Reshaping a minibinder against a PipB2 N-terminal domain-containing protein

The target was a secreted effector protein from Symbiopectobacterium, annotated as containing a PipB2 N-terminal domain: MATISQCCNMAICAAGVESEDEKNKIMSPKGVLEHIINFFTVGGIRRANERLYTKLCQSLSDKLSKESLGMPELMPDCLTLDDIDGYSLSFLLPKVNNNTGTVTVEVHKCVGKGKDGDYAKGEIRLLDYMEKCCKLILSQSDLLDPETKHELIYGATYELEQEIIEDMAPEHRVTL

The starting design was a three-helix minibinder of 72 residues: NFAENIIKFLIRMVRFLRKHKRALEENADDDDDERYIREYQRLINFIIRAIRFLLEQLDDEERRRILRLLRQ

Predicted structure:
Amino acid sequence: MATISQCCNMAICAAGVESEDEKNKIMSPKGVLEHIINFFTVGGIRRANERLYTKLCQSLSDKLSKESLGMPELMPDCLTLDDIDGYSLSFLLPKVNNNTGTVTVEVHKCVGKGKDGDYAKGEIRLLDYMEKCCKLILSQSDLLDPETKHELIYGATYELEQEIIEDMAPEHRVTL
Amino acid sequence: NFAENIIKFLIRMVRFLRKHKRALEENADDDDDERYIREYQRLINFIIRAIRFLLEQLDDEERRRILRLLRQ
Repeated sequence: MATISQCCNMAICAAGVESEDEKNKIMSPKGVLEHIINFFTVGGIRRANERLYTKLCQSLSDKLSKESLGMPELMPDCLTLDDIDGYSLSFLLPKVNNNTGTVTVEVHKCVGKGKDGDYAKGEIRLLDYMEKCCKLILSQSDLLDPETKHELIYGATYELEQEIIEDMAPEHRVTL
Repeated sequence: NFAENIIKFLIRMVRFLRKHKRALEENADDDDDERYIREYQRLINFIIRAIRFLLEQLDDEERRRILRLLRQ
């Protein structure tokens, strides 16, 4: 149902796009054929993209919640989401000493136990990816009341305060 | 525990971002690099503030336990 290109575009949207305008552009039908299909299905292309986006956000959020358990000193170089509409997706972090400033998205079709078929590639700005992952994790937290979650995720005040050096209690400073 | 895992993951994000920021600072050449360094610092500050809020939601014993684990 979803094409590999649609899956890649929704992965970029789920993991790296905060702007509602950019998100809407990515979810809209592309090219003449998709516009025709979307018209006759009364928004079917957009609904399919929104459903895939939601699935990717949920899968990414679940995966991020699990990743803390075995690697206290490093972020994983590669985070993989399996079985997303028959696709496998990987987000590959850049190395410190060869930092491209981007996260590579690779999407492969799952074909039994054998080799992947055709694949799609995309890129996300590293800082957009990290911010989105942080916001996805925070949105799933039961520890914060809804107003605090909203302020952390969407609040302009945190951006205005970004130039203030955080003073943590001495016991916190050692770890950060 | 779910709270502990979130806080540990956020701290790993801060450490990752600081490592990349330091590397960029050592090689900084132009105004684009300086802007990117500021973007790193903005995100680090945001995540640290989030960690602080999460720690404040925990009882004293849970908070102390997490802080002890982070020092290891």

The site was a largely hydrophobic surface built from target residues such as Leu64, Met75, Leu127, Met130, Cys134, Ile137 and Leu138, with Arg125 and Glu131 supplying charge. The binder laid its first two helices across it, while the third touched His172 near the target's C terminus. Nothing here was measured: every structure and every effect on binding is a prediction. Each step was made on the running best and compared with it.

The first step changed Asn45 to Gln in the binder's second helix, and predicted binding stayed put. Asn45 had only grazed the target's Ile164, and the longer amide similarly grazed Leu160 and Glu163. Neither had much hold on the target, and the starting design remained the running best.

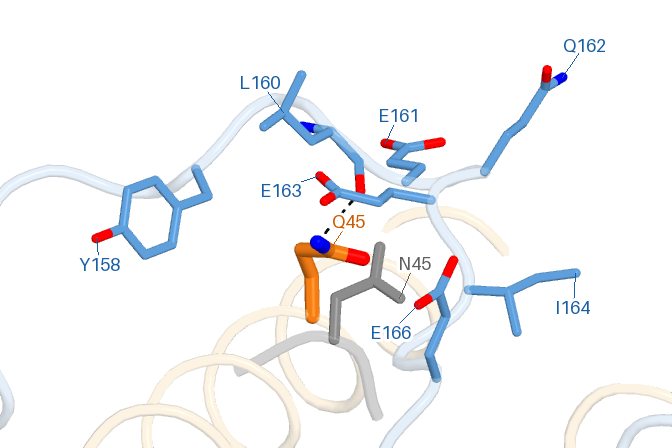
Asn45 to Gln near target Leu160, Glu163 and Ile164, with the old side chain gray, the new one orange and target residues blue. Each close-up shows one of several predicted models, with close polar atoms joined by dashes; the text goes by what most predictions agree on, which may be fewer bonds.

The variant with Leu43 to Phe, also in the second helix, behaved as a severely compromised binder in the prediction. Leu43 had nestled against the target's Leu127, Met130 and Glu131, and with Phe the complex could not be modelled reliably. The likeliest reading is that a rigid ring was too bulky for this central spot.

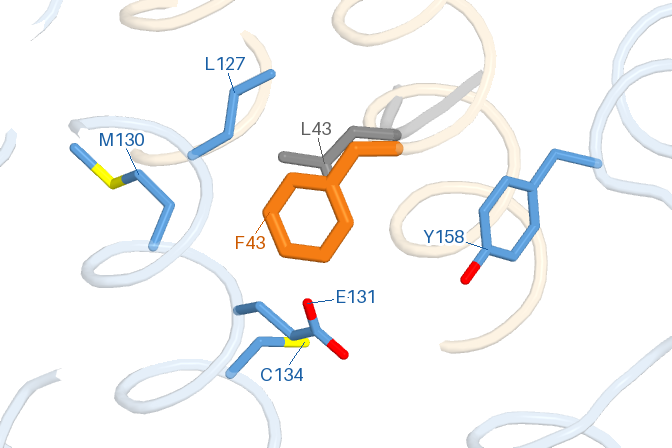
Leu43 to Phe with target Leu127, Met130 and Glu131.

After Tyr40 to Gln in the second helix and Leu70 to Ile in the third, computed affinity was sharply reduced. Tyr40 had rested on the target's Leu127 and hydrogen-bonded to Asn99, whereas Gln kept only the Leu127 contact. The binder's Glu39 also ended up near a like charge, the target's Asp128. Position 70 went from no consistent contact to brushing Thr175. I would suspect the missing aromatic ring, although the two substitutions were not separated.

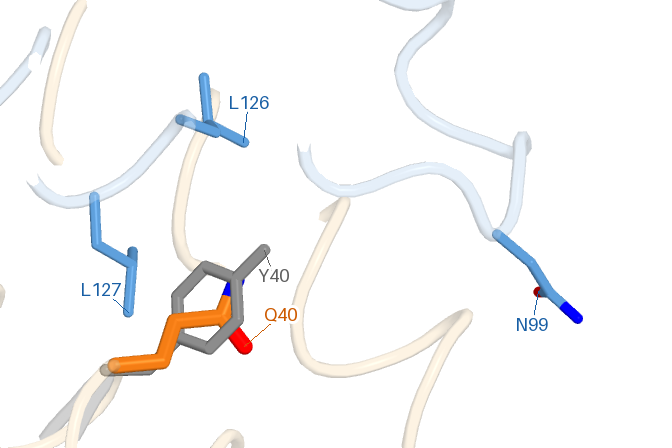
Tyr40 to Gln with target Asn99, Leu126 and Leu127.

Shortening the binder's Glu39 to Asp left the running best as the better predicted binder. Glu39, on the second helix, had formed a salt bridge with the target's Arg125, while Asp hardly reached Arg125 or Leu127. Keeping the charge did not keep the pairing, presumably for want of one methylene, though that need not be the whole reason for the drop.

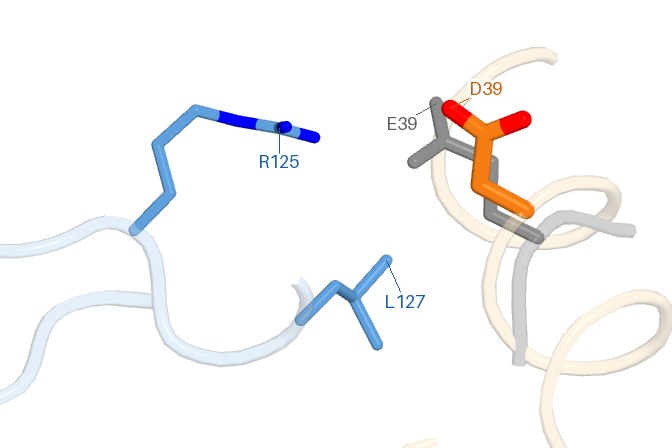
Glu39 to Asp with target Arg125 and Leu127.

As a variant of the running best, Phe53 to Ala was predicted to be a stronger binder. The ring, farther along the second helix, had leaned on the target's Leu152, and Ala only skimmed Leu144, Thr148 and Leu152. A few first-helix contacts disappeared too, so the contacts do not explain the gain. Perhaps a small residue let the helix settle more comfortably. This became the running best.

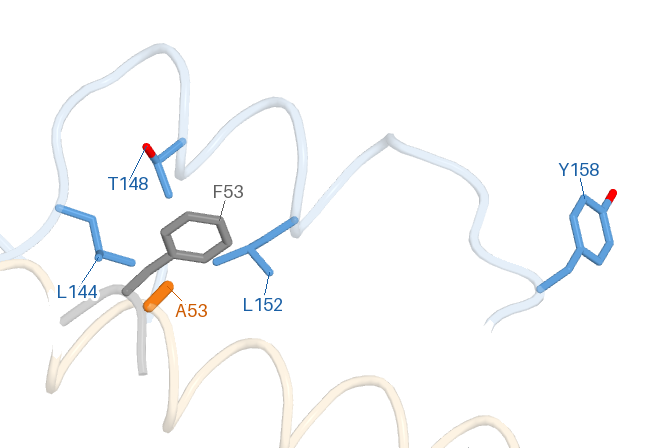
Phe53 to Ala with target Leu144, Thr148 and Leu152.

The next step paired Arg18 to Ser in the first helix with Glu39 to Ser, and the affinity prediction came back flat. Arg18 gave up a salt bridge to the target's Glu161 and a hydrogen bond to the Leu176 backbone, while position 39 lost its bridge to Arg125. The binder shifted its pose, which may have compensated. Neither bridge seemed indispensable, so the earlier Asp39 result probably involved more than a lost ion pair. The pair was not kept.

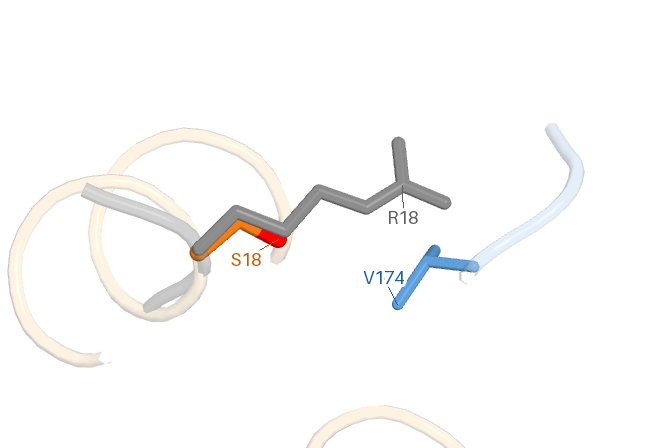
Arg18 to Ser near target Val174, with the old binder laid onto the new pose.

When Glu39 to Ile and Phe46 to Glu were made together in the second helix, predicted binding fell steeply. Glu39 had paired with the target's Arg125, and Phe46 had covered Cys134, Lys135, Leu138 and Leu152. No trustworthy pose emerged for the variant. A carboxylate at 46 could have been unwelcome among those leucines and near the target's Glu131, but Ile39 may share the blame.

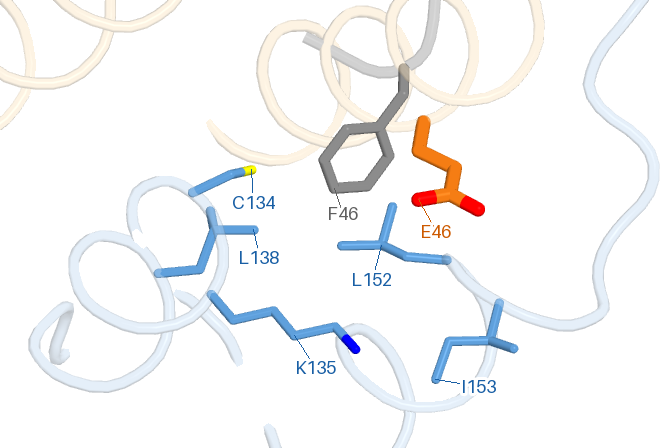
Phe46 to Glu with target Cys134, Lys135, Leu138 and Leu152.

A variant combining Phe16 to Tyr, Phe46 to Lys and Arg64 to Glu, one in each helix, behaved as an improved binder in the model. Tyr16 kept the ring's packing against the target's Met75, Leu93, Leu126 and Met130 and added a hydrogen bond to the Pro94 backbone. Lys46 traded the Phe packing for a salt bridge to Glu131 and a hydrogen bond to the Ile153 backbone. Position 64 stayed clear of the target with either residue. The new polar bonds are plausible causes, but no single substitution can be credited. All three were carried forward.

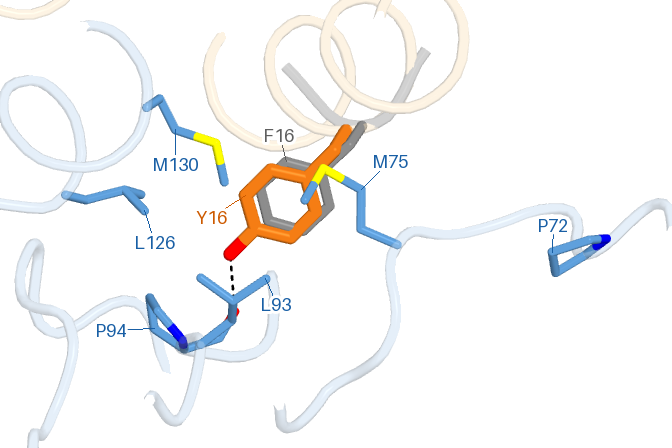
Phe16 to Tyr with target Met75, Leu93, Pro94, Leu126 and Met130.

With the binder's Tyr40 changed to Phe, modelled affinity was essentially unchanged. In the running best, Tyr40 no longer bonded to the target's Asn99 and simply lay on Leu127. Phe lay on both Leu126 and Leu127, suggesting that the ring mattered more than its hydroxyl. Tyr was retained.

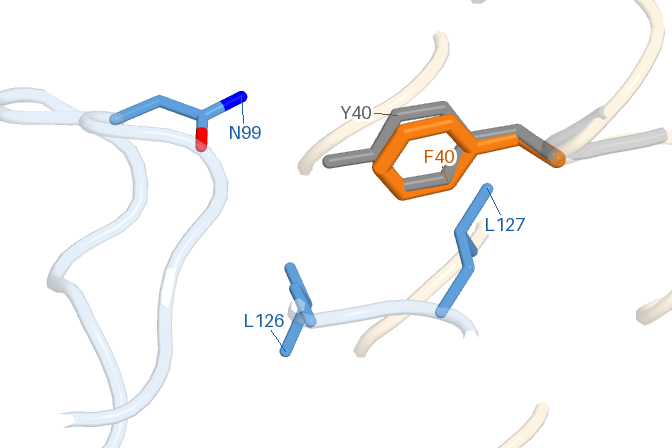
Tyr40 to Phe with target Asn99, Leu126 and Leu127.

Making Arg18 to Lys, Tyr40 to Phe and Leu67 to Tyr together roughly matched the running best in predicted binding. Lys18 held the backbone of the target's Leu176 but lost the bridge to Glu161, and Phe40 again covered Leu126 and Leu127. On the third helix, Tyr67 kept the His172 contact and exchanged Glu171 for Met168. These looked like even trades, and none was adopted.

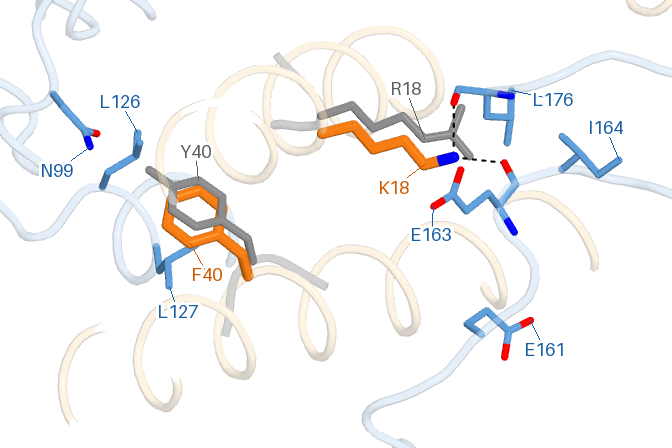
Arg18 to Lys and Tyr40 to Phe with target Leu126, Leu127, Glu161 and Leu176.

On its own, Arg18 to Lys was predicted to be about as effective a binder as the running best. This time Lys lost both the bridge to the target's Glu161 and the bond to Leu176, and merely brushed Val174 and Thr175. As with Ser18, the arginine's contacts appeared expendable, though nothing was gained by replacing it.

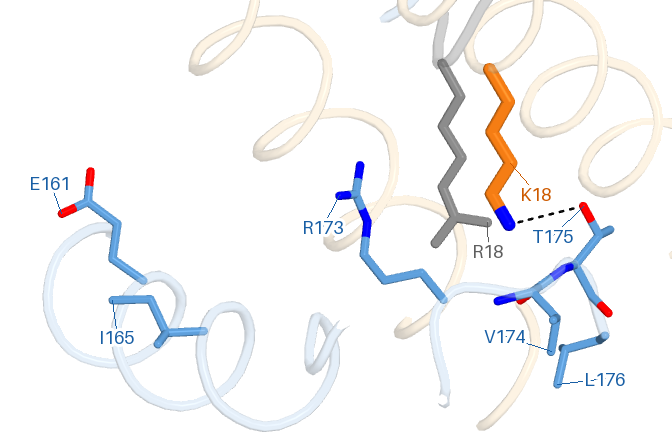
Arg18 to Lys with target Glu161, Val174, Thr175 and Leu176.

Three second-helix substitutions, Asn45 to Arg, Arg52 to Ile and Leu54 to Ile, registered no clear change in computed affinity. Asn45 had by now been lying against the target's Glu161 and Ile164. Arg45 formed a salt bridge with Glu161 while the binder's Arg18 lost its own. Ile52 gave up bridges to Glu159 and Asp167 but still touched Met168, and Ile54 sat on Leu143 and Leu144 just as Leu had. Rearranging charges along this acidic stretch seemed to matter little, and the running best stood.

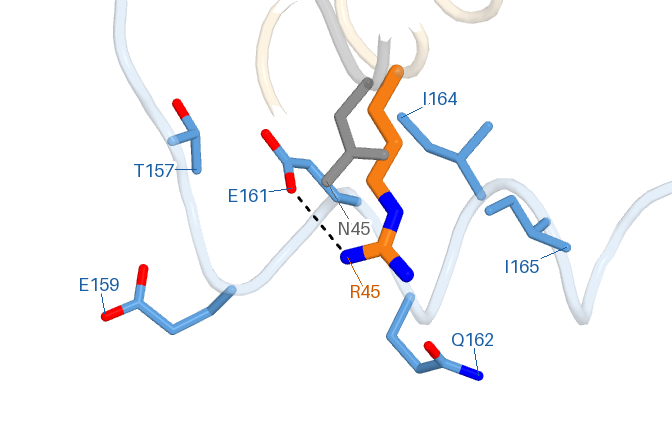
Asn45 to Arg with target Glu161, Ile164 and Ile165.

When Arg18 to Lys, His20 to Gln and Leu69 to Val went in together, predicted binding held level. Gln20, in the first helix, preserved the histidine's hydrogen bond to the backbone of the target's Pro94 and added one to Asn99, so an amide could apparently stand in for the imidazole. Lys18 reached Leu176 but not Glu161, and position 69, in the third helix, had no lasting target contact either way. The set was not carried forward.

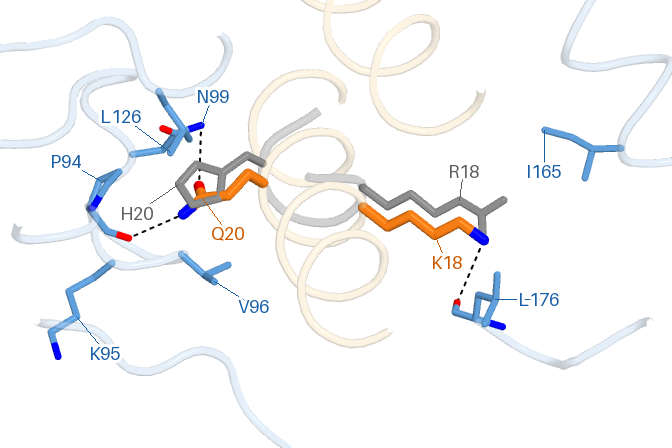
His20 to Gln and Arg18 to Lys with target Pro94, Val96, Asn99 and Leu176.

The variant with Phe9 to Thr and Arg12 to Ala, both in the first helix, behaved as a better binder in the prediction. Phe9 had packed against the target's Leu64, Met75 and Ile137. Thr kept Leu64 and Ile137, picked up Leu69 and hydrogen-bonded to the Leu64 backbone. Arg12 had rested on Pro72, whereas Ala tucked against Leu74 and Met75. The binder's Asn5 also gained a bond to the target's Lys66 backbone, and its Met13 reached Cys133. My inference is that the smaller pair let the helix and the target's loop fit more closely, though their shares cannot be separated. This became the running best.

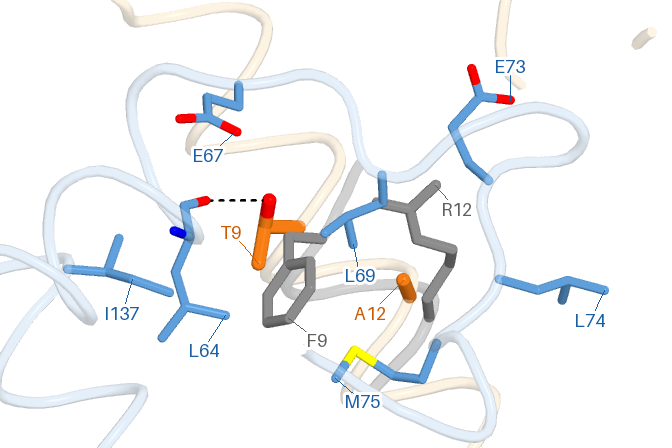
Phe9 to Thr and Arg12 to Ala with target Leu64, Leu69, Leu74, Met75 and Ile137.

Predicted affinity after enlarging the binder's Tyr40 to Trp was about the same. Like Phe, the indole spread from the target's Leu127 onto Leu126. The position seemed to accept any of these aromatic rings without rewarding extra size, and Tyr stayed.

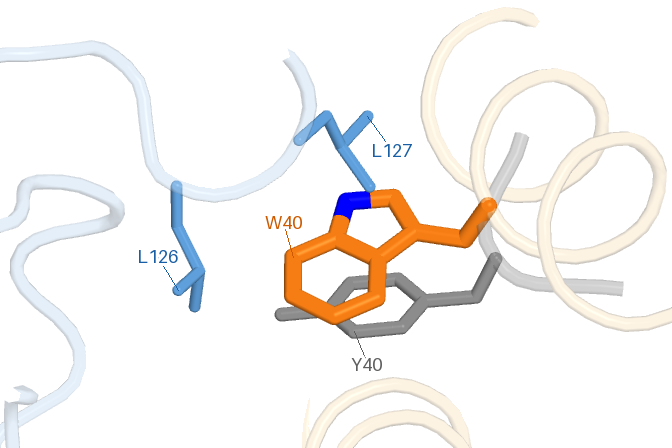
Tyr40 to Trp with target Leu126 and Leu127.

Reversing a second-helix charge with Arg52 to Glu gave a design expected to match the running best. Arg52 had no salt bridges left in this background and only packed against the target's Met168, as Glu also did. The contact presumably used the aliphatic stem that both share. Arg was retained.

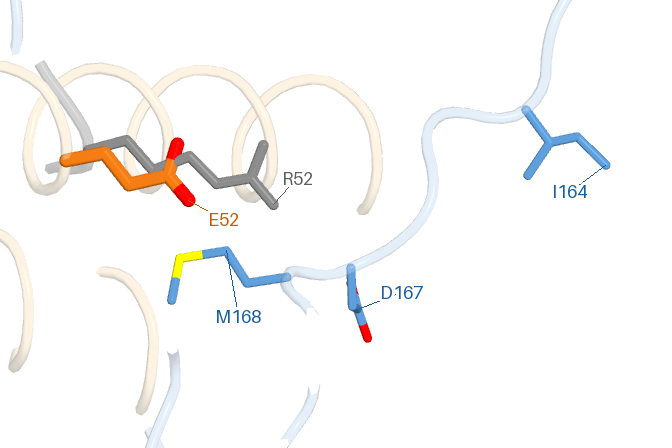
Arg52 to Glu with target Ile164, Asp167 and Met168.

As a variant of the running best, Arg63 to Phe in the third helix was an equally effective binder by prediction. Arg had hardly met the target's His172, and Phe packed against it. The binder's Leu70 gained a contact with Leu176 while its Arg71 lost one with Val174. Extra packing at this edge brought no evident benefit, and the substitution was not kept.

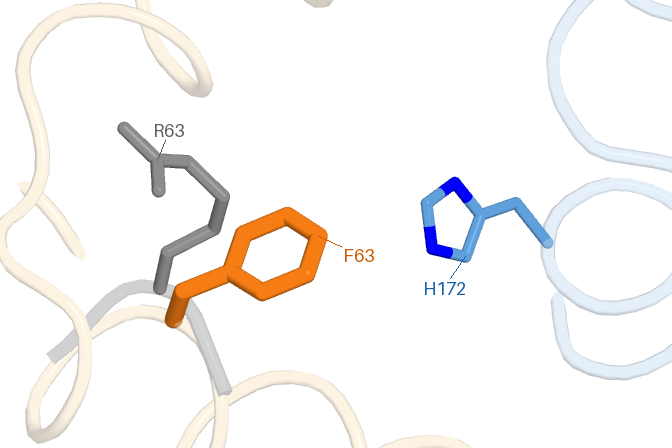
Arg63 to Phe with target His172.

The best design overall carried Phe9 to Thr, Arg12 to Ala, Phe16 to Tyr, Phe46 to Lys, Phe53 to Ala and Arg64 to Glu. It had a confidently modelled interface and was predicted to bind far better than the start: NFAENIIKTLIAMVRYLRKHKRALEENADDDDDERYIREYQRLINKIIRAIRALLEQLDDEERERILRLLRQ

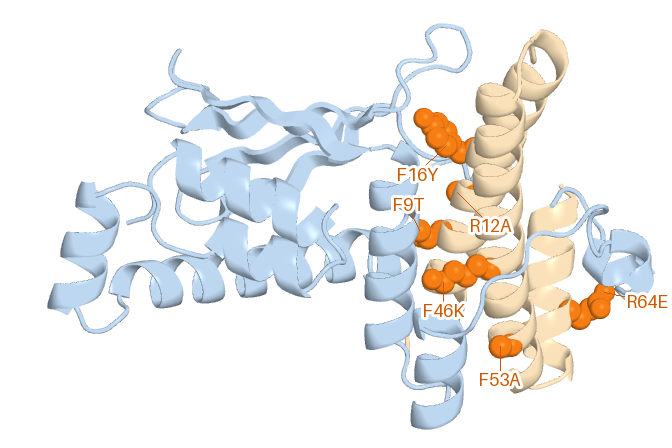
The final complex, with the target pale blue, the binder pale orange and side chains that differ from the start as orange spheres.

For this target, the predictions favor a hydrophobic center of well-fitted side chains. Binder Met13, Tyr16, Leu17 and Leu43 gathered around the target's Met130, while Ile6, Ile47 and Leu54 extended the packing to Ile137, Cys134 and Leu143, although several of these positions were never varied. They favor Leu over Phe at binder position 43, an aromatic ring at 40 over the target's Leu127, and small residues at 53 and, as a pair, at 9 and 12. Around that center they favor polar groups that reach the target's backbone, as Thr9, Tyr16 and His20 did, and Lys at 46 facing the target's Glu131, bearing in mind that these were never tested singly.

The changes to avoid, on the same computed evidence, are Phe43, Asp39, and the pairs Gln40 with Ile70 and Ile39 with Glu46. Binder positions 18, 45, 52, 63 and 67 tolerated the replacements tried, and new contacts from them to the target's C-terminal region brought no predicted gain.